Client: The target is the HTH-type transcriptional regulator ImmR from Clostridium.

Target sequence: MNNINYIDIGKRIKAERERNGLTREKFSELVSISPTYLSQIELGQRHPSLPTTIKIASTLHISLDFLVYGERALNVNKDDLIDIINHAHEKDLYVLKEILTAILPSVKY

Starting antibody Fv: VH: EVQLVESGGGLVQPGGSLRLSCAASGFTFSSGEMHWVRQAPGKGLEWVASIRISPGFTSYADSVKGRFTISADTSKNTAYLQMNSLRAEDTAVYYCARVAGRSGYYSGYYYYFAYWGQGTLVTVSS VL: DIQMTQSPSSLSASVGDRVTITCRASQSIDYRLAWYQQKPGKAPKLLIYSANNLQSGVPSRFSGSRSGTDFTLTISSLQPEDFATYYCQQSFSRYTFGQGTKVEIK

This is the structural model for those sequences.
Amino acid sequence: MNNINYIDIGKRIKAERERNGLTREKFSELVSISPTYLSQIELGQRHPSLPTTIKIASTLHISLDFLVYGERALNVNKDDLIDIINHAHEKDLYVLKEILTAILPSVKY
Amino acid sequence: EVQLVESGGGLVQPGGSLRLSCAASGFTFSSGEMHWVRQAPGKGLEWVASIRISPGFTSYADSVKGRFTISADTSKNTAYLQMNSLRAEDTAVYYCARVAGRSGYYSGYYYYFAYWGQGTLVTVSS
Amino acid sequence: DIQMTQSPSSLSASVGDRVTITCRASQSIDYRLAWYQQKPGKAPKLLIYSANNLQSGVPSRFSGSRSGTDFTLTISSLQPEDFATYYCQQSFSRYTFGQGTKVEIK
């Protein structure tokens, strides 16, 4: 279960958007992307950047593990996430820190 | 301990209106979702509506969309189901439900109803 | 909408029997399936979440499994308190319940 399936990621985004009662128009406004780009993401035709993916996940209140790998996020490990962070541009690290700091405290065990 | 208590059920004529309440305690009300699930007498379970309390996103089953409105009052830790244009097929026990607030990024919560109220009966008949 | 076809609609069994209930999704739902037990006059009780994870406080004789879009609830040795109605529920796209399976005393 190491393969990333962008069609399945798009299906999960669409399903979670609809669970929250959000149209493509409304959701694209909330995540600051065009409705056309959102439609392409939901169809698996475009691969969102890490910042866009984090914004989608936070707006839908779902984990990155679920978004990328689905309910069985058993194969996602910390090293994969660390690799994404390590290859991010330095200006983007500050944005990533702010986003993660805002999201992680709201997750409860 | 988590508690959910429904109220407001009763007998109503077709075309009438009724408001159900779900008083909640034992968890941080504003940080999650509340759901309504109904069960017609002798029948199975049917999801009706959900609210993500912050920022107030709502969704509805097709069978009730346009007639029912889910809402929440965080000052009272209470969710509501406003039911308008009631029909005989809306006759059911109405449960409020909440997903478990378990570990976030790495386990499946928010997607199963761990907590249920006792239910309140709504009867729609002439 | 995703349809959940649950079978059988009812079954009769004796204490000690192995009981298997199946639920088929009309499309892929990943592992987003829960099983509930409901006794007459009571609210449903969550047994299994994420297809195969046992909810806290649920006896280990209950188990869940997945094969593609087919999901199974198994009770390895039926007990008197297990006579109830069981429902599956998908949560991939909103929420849909199966029709229920009534487990009765033979």

Consultant: All the structures and effects discussed here are computed predictions, not measurements, and real binding may differ.

Client: Numbering sequentially along each chain, heavy-chain T58 in CDR-H2 only brushes the target's N20 and G21. If T58H were made, would predicted binding suffer?

Consultant: No, it would hold steady. The pose shifts, but histidine has the same marginal contacts, so the larger ring seems to find nothing to grip. The starting design remains the parent.

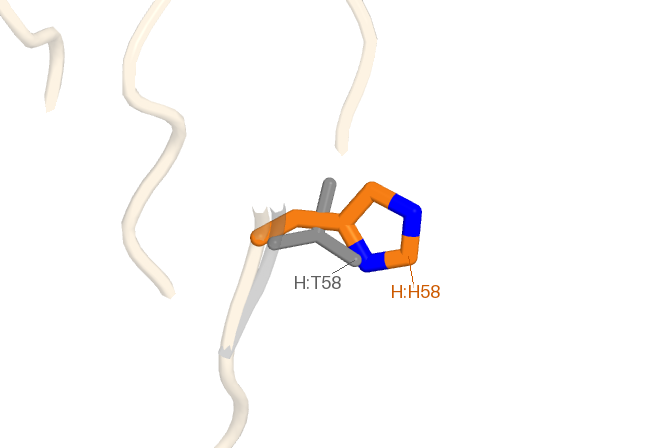
Heavy-chain T58H, with the old side chain gray and the new one orange; target residues, blue in these close-ups, are too distant to appear here. In every panel, a dashed line is a polar contact in that particular model; the text counts only contacts that most of the models share.

Client: Light-chain D30 in CDR-L1 grazes the target's G70 and E71. Give me a call on D30E: keep, cut, or indifferent?

Consultant: Keep; predicted binding improves. E30 forms a salt bridge with the target's R12, probably because the extra methylene lets its carboxylate reach. The pose also shifts and heavy-chain Y109 settles against the target's L74. This variant becomes the parent.

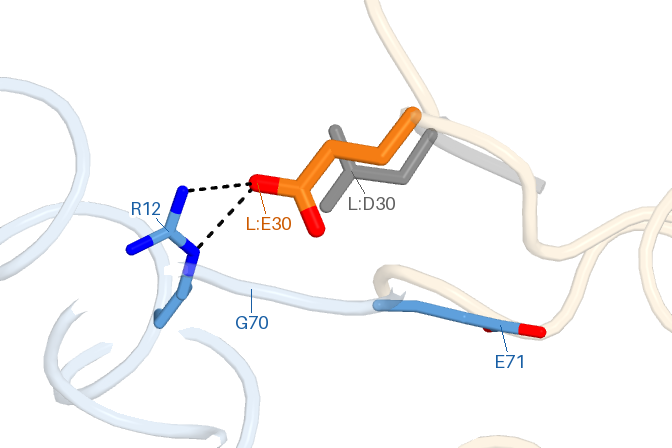
Light-chain D30E with the target's R12, G70 and E71.

Client: Light-chain R32, in the same loop, pairs with the target's E16 and rests against F66 and E71, but lies near its positive R19. Is predicted binding better after R32A, or not?

Consultant: Not better; unchanged. Alanine barely reaches the target's E71. Heavy-chain F57, S59 and Y109 lose contacts with the target's L30, R19 and L74 respectively, while heavy-chain R102 gains a hydrogen bond to the target's H61 backbone. Relief of charge repulsion may offset the lost salt bridge. R32 stays.

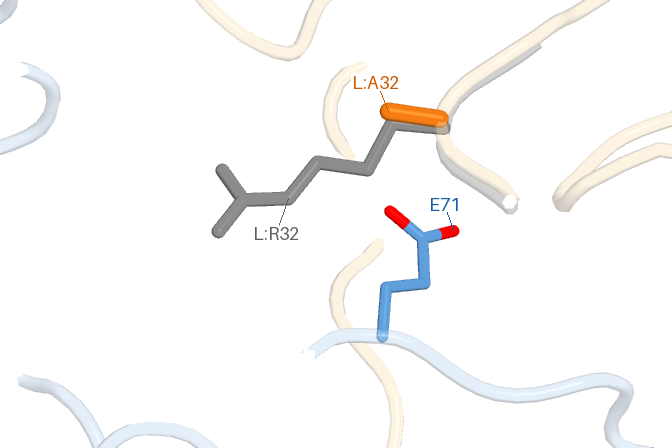
Light-chain R32A with the target's E71, the old binder superimposed on the new pose.

Client: Heavy-chain Y105 in CDR-H3 has no lasting target contact in this parent. Is binding expected to be worse or better with Y105R?

Consultant: Neither; unchanged. Arginine comes just within reach of the target's D65 but forms no salt bridge, so its charge seems to go unused. Heavy-chain Y109 leaves the target's L74. The edit is dropped.

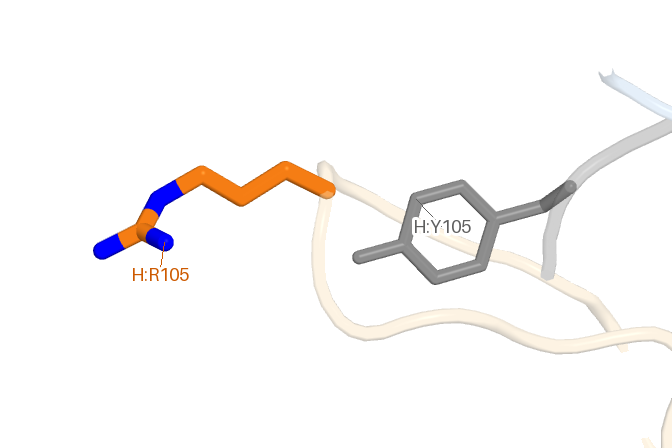
Heavy-chain Y105R, the old binder superimposed on the new pose, with no target residue near enough to show.

Client: Back to light-chain R32, which touches the target's E16, F66 and E71. I wonder if you could help me understand the effect of R32L on target recognition.

Consultant: Predicted recognition looks essentially the same. Leucine rests against the target's E71, the pose shifts, and light-chain Y95 loses the target's R19. As with alanine, both attraction and repulsion disappear, perhaps cancelling out. The parent stands.

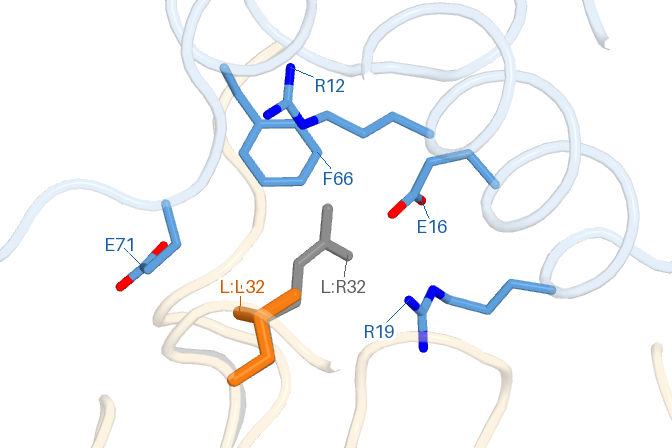
Light-chain R32L with the target's R12, E16, R19, F66 and E71.

Client: Light-chain S50 in CDR-L2 sits against the target's E71 and hydrogen-bonds to it. If S50N were made, would binding suffer?

Consultant: No, it is predicted to hold steady. Asparagine still touches that glutamate but loses the hydrogen bond, which suggests the bond adds little. S50 stays.

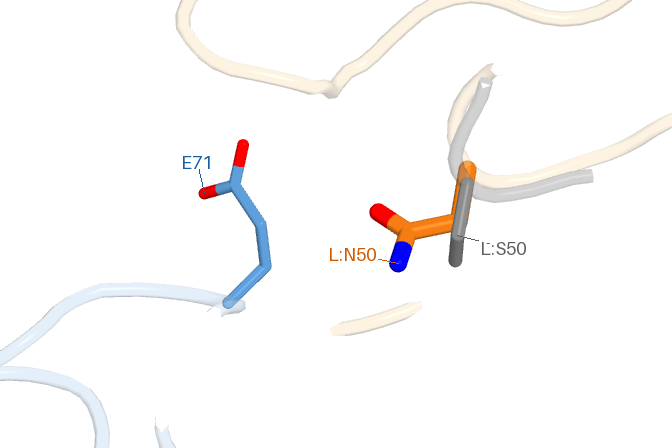
Light-chain S50N beside the target's E71.

Client: And your call on light-chain S50A, which removes the hydroxyl bonded to the target's E71?

Consultant: Indifferent; computed binding is flat. Alanine has no steady target contact, and heavy-chain Y109 loses the target's L74. Water competes for such polar partners, which may explain why neither edit here costs anything. The parent is unchanged.

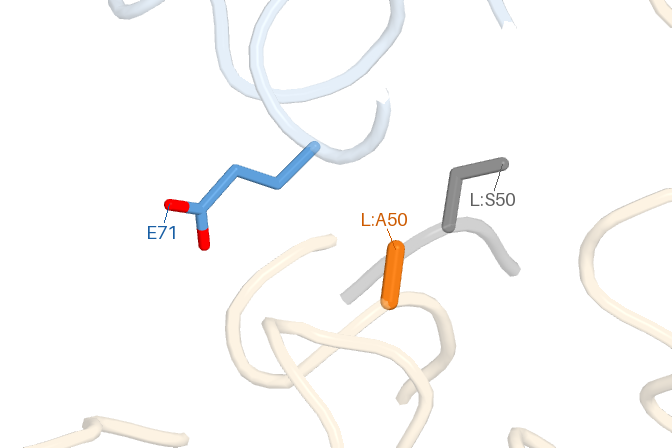
Light-chain S50A beside the target's E71.

Client: Light-chain N52, also in CDR-L2, skims the target's N75. Is binding better after N52Y, or not?

Consultant: Not better; the prediction is unchanged. The ring lies against the target's A73, but such a small side chain probably offers too little surface to matter. N52 stays.

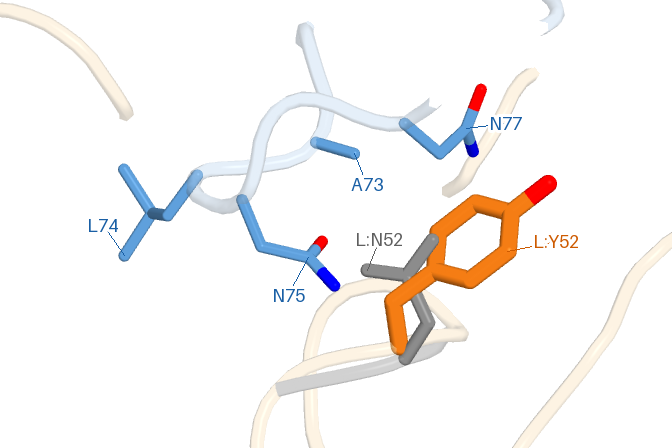
Light-chain N52Y with the target's A73, L74, N75 and N77.

Client: Light-chain Y49 is a framework residue without a stable target contact. Is predicted binding worse or better with Y49M?

Consultant: Neither. Methionine doesn't engage the target either. Heavy-chain Y109 again parts from the target's L74 at no evident cost, so that contact is unlikely to explain the gain from light-chain D30E. Y49 stays.

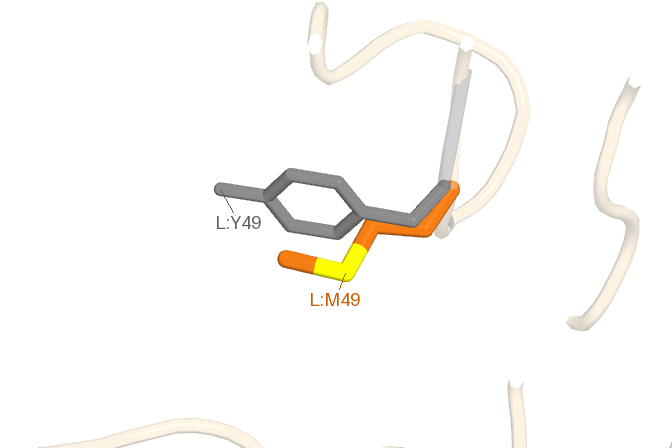
Light-chain Y49M, the old binder overlaid on the new pose, with no target residue in drawing range.

Client: Heavy-chain F57 in CDR-H2 nestles against the target's N20, L22 and L30. Can you help me understand how F57T affects recognition?

Consultant: Predicted recognition suffers badly. Threonine keeps the target's N20 but loses both leucines, and heavy-chain S59 and light-chain Y95 let go of the target's R19. A small polar side chain probably cannot cover this hydrophobic patch as the ring does. The contacts with the target's L30 and R19 were also lost harmlessly in the light-chain R32 variants, which points toward the target's L22, or the combined loss. F57 stays.

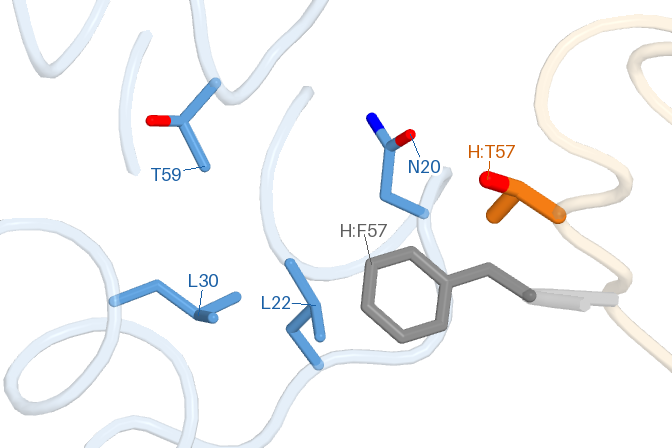
Heavy-chain F57T with the target's N20, L22, L30 and T59.

Client: Heavy-chain G108 in CDR-H3 makes only glancing contact with the target's E71. If G108K were made, would binding suffer?

Consultant: No, it is expected to hold steady. Lysine brushes the target's E71 and N75 without forming a salt bridge, and heavy-chain Y109 slips off the target's L74. Merely being near an opposite charge seems insufficient. G108 stays.

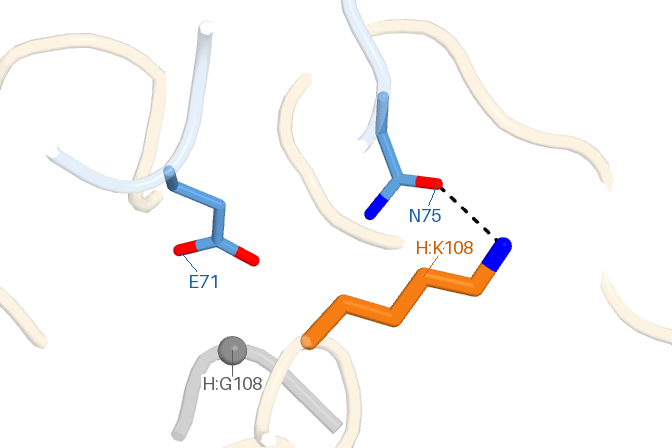
Heavy-chain G108K with the target's E71 and N75.

Client: Heavy-chain E33 in CDR-H1 has no steady hold on the target. Give me a call on E33W: keep, cut, or indifferent?

Consultant: Keep; modelled binding improves. Tryptophan lies against the target's R19 and N20, and heavy-chain R52 gains a hydrogen bond to the target's T59 backbone. The broad indole probably fills space that glutamate left open, and aromatic faces suit arginine and amide side chains. This is the new parent, carrying light-chain D30E as well.

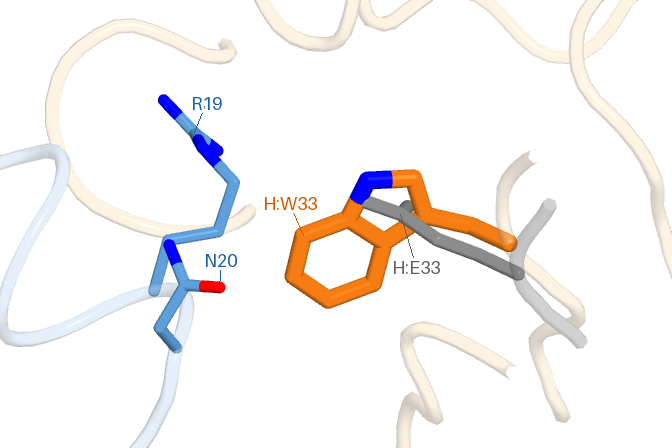
Heavy-chain E33W with the target's R19 and N20.

Client: In this parent, heavy-chain Y105 just grazes the target's H61. Is binding better after Y105R now, or not?

Consultant: Not better; it is predicted to be unchanged. The pose shifts and arginine only brushes the target's S63, again finding no firm partner. Y105 stays.

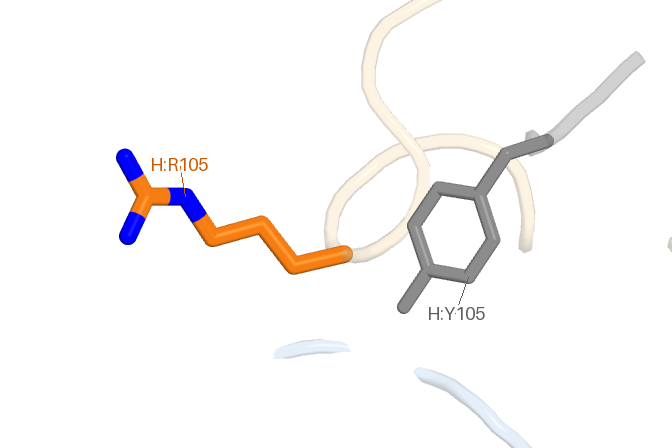
Heavy-chain Y105R, the old binder overlaid on the new pose, with no target residue close enough to draw.

Client: Heavy-chain S59 in CDR-H2 hydrogen-bonds to the target's R19 backbone. Is binding worse or better with S59N?

Consultant: Neither, by the predictions. Asparagine bonds to the target's E18 backbone instead and touches its G21, apparently an even trade. Light-chain Y31 and N53 pick up the target's A73 and L74, and light-chain E30 is no longer close to the target's like-charged D8, all without net benefit. S59 stays.

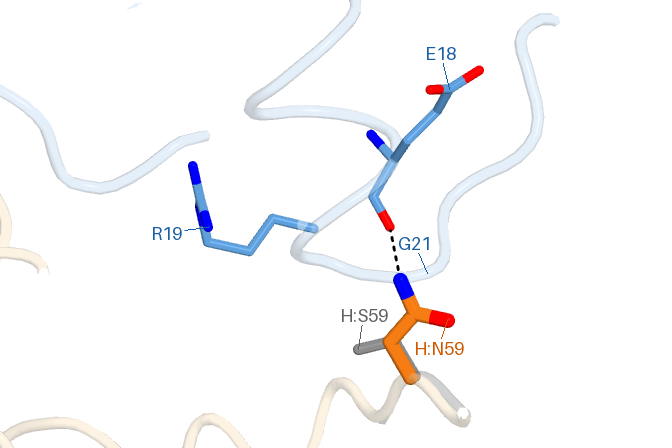
Heavy-chain S59N with the target's E18, R19 and G21.

Client: Light-chain R94 in CDR-L3 hydrogen-bonds to the target's R19 through its own backbone. I wonder what R94K does to recognition.

Consultant: Computed recognition is essentially the same. Lysine keeps that bond and adds contact with the target's E18. The position probably works through its main chain, which the edit preserves. R94 stays.

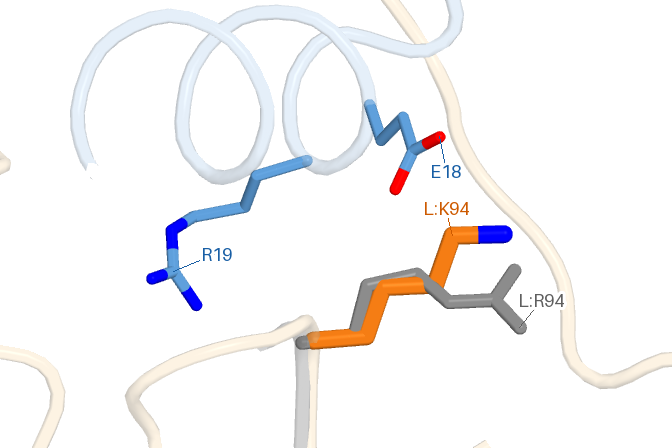
Light-chain R94K with the target's E18 and R19.

Client: Returning to heavy-chain Y105 and its faint contact with the target's H61: if Y105S were made, would binding suffer?

Consultant: No, predicted binding would hold steady. Serine has no lasting target contact, while light-chain Y31 and N53 gain the target's A73 and L74. With tyrosine, arginine and serine faring alike, this position appears peripheral. The parent stands.

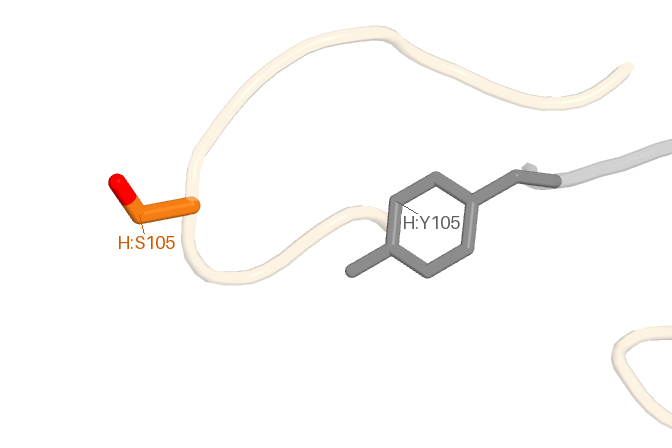
Heavy-chain Y105S, the old binder superimposed on the new pose, with no target residue near enough to show.

Client: Which design is best overall?

Consultant: The one carrying light-chain D30E and heavy-chain E33W. It is predicted to bind far better than the starting design, though confidence in its interface is only moderate.

Final sequence: VH: EVQLVESGGGLVQPGGSLRLSCAASGFTFSSGWMHWVRQAPGKGLEWVASIRISPGFTSYADSVKGRFTISADTSKNTAYLQMNSLRAEDTAVYYCARVAGRSGYYSGYYYYFAYWGQGTLVTVSS VL: DIQMTQSPSSLSASVGDRVTITCRASQSIEYRLAWYQQKPGKAPKLLIYSANNLQSGVPSRFSGSRSGTDFTLTISSLQPEDFATYYCQQSFSRYTFGQGTKVEIK

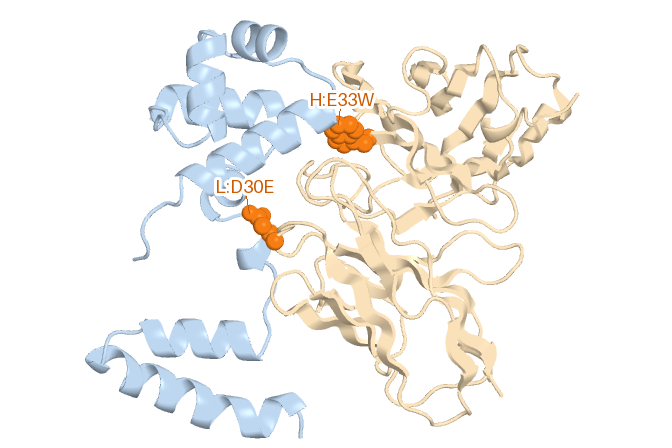
The final complex, with the target pale blue, the binder pale orange and the side chains that differ from the start as orange spheres.

Client: So what does this target want from a binder?

Consultant: The predictions favor aromatic cover around the target's R19, N20 and L22, at the end of a helix and in the following loop. That means tryptophan at heavy-chain 33 and phenylalanine at heavy-chain 57. They also favor an acid long enough to reach the target's R12, as glutamate does at light-chain 30.

The target's R19 looks like the hub. It hydrogen-bonds with the backbones of light-chain S91, F92 and R94, and lies against light-chain Y95 and heavy-chain Y111, which also bonds to the target's E16. Of those binder residues only R94 was varied, so their importance is inferred from the structure.

Around the target's E71 the predictions are permissive: light-chain R32 and S50 make good-looking contacts yet can be replaced without evident loss. They show no reward for positive charges that find no salt bridge, as at heavy-chain 105 and 108. What they most clearly disfavor is trading the ring at heavy-chain 57 for a small polar side chain such as threonine.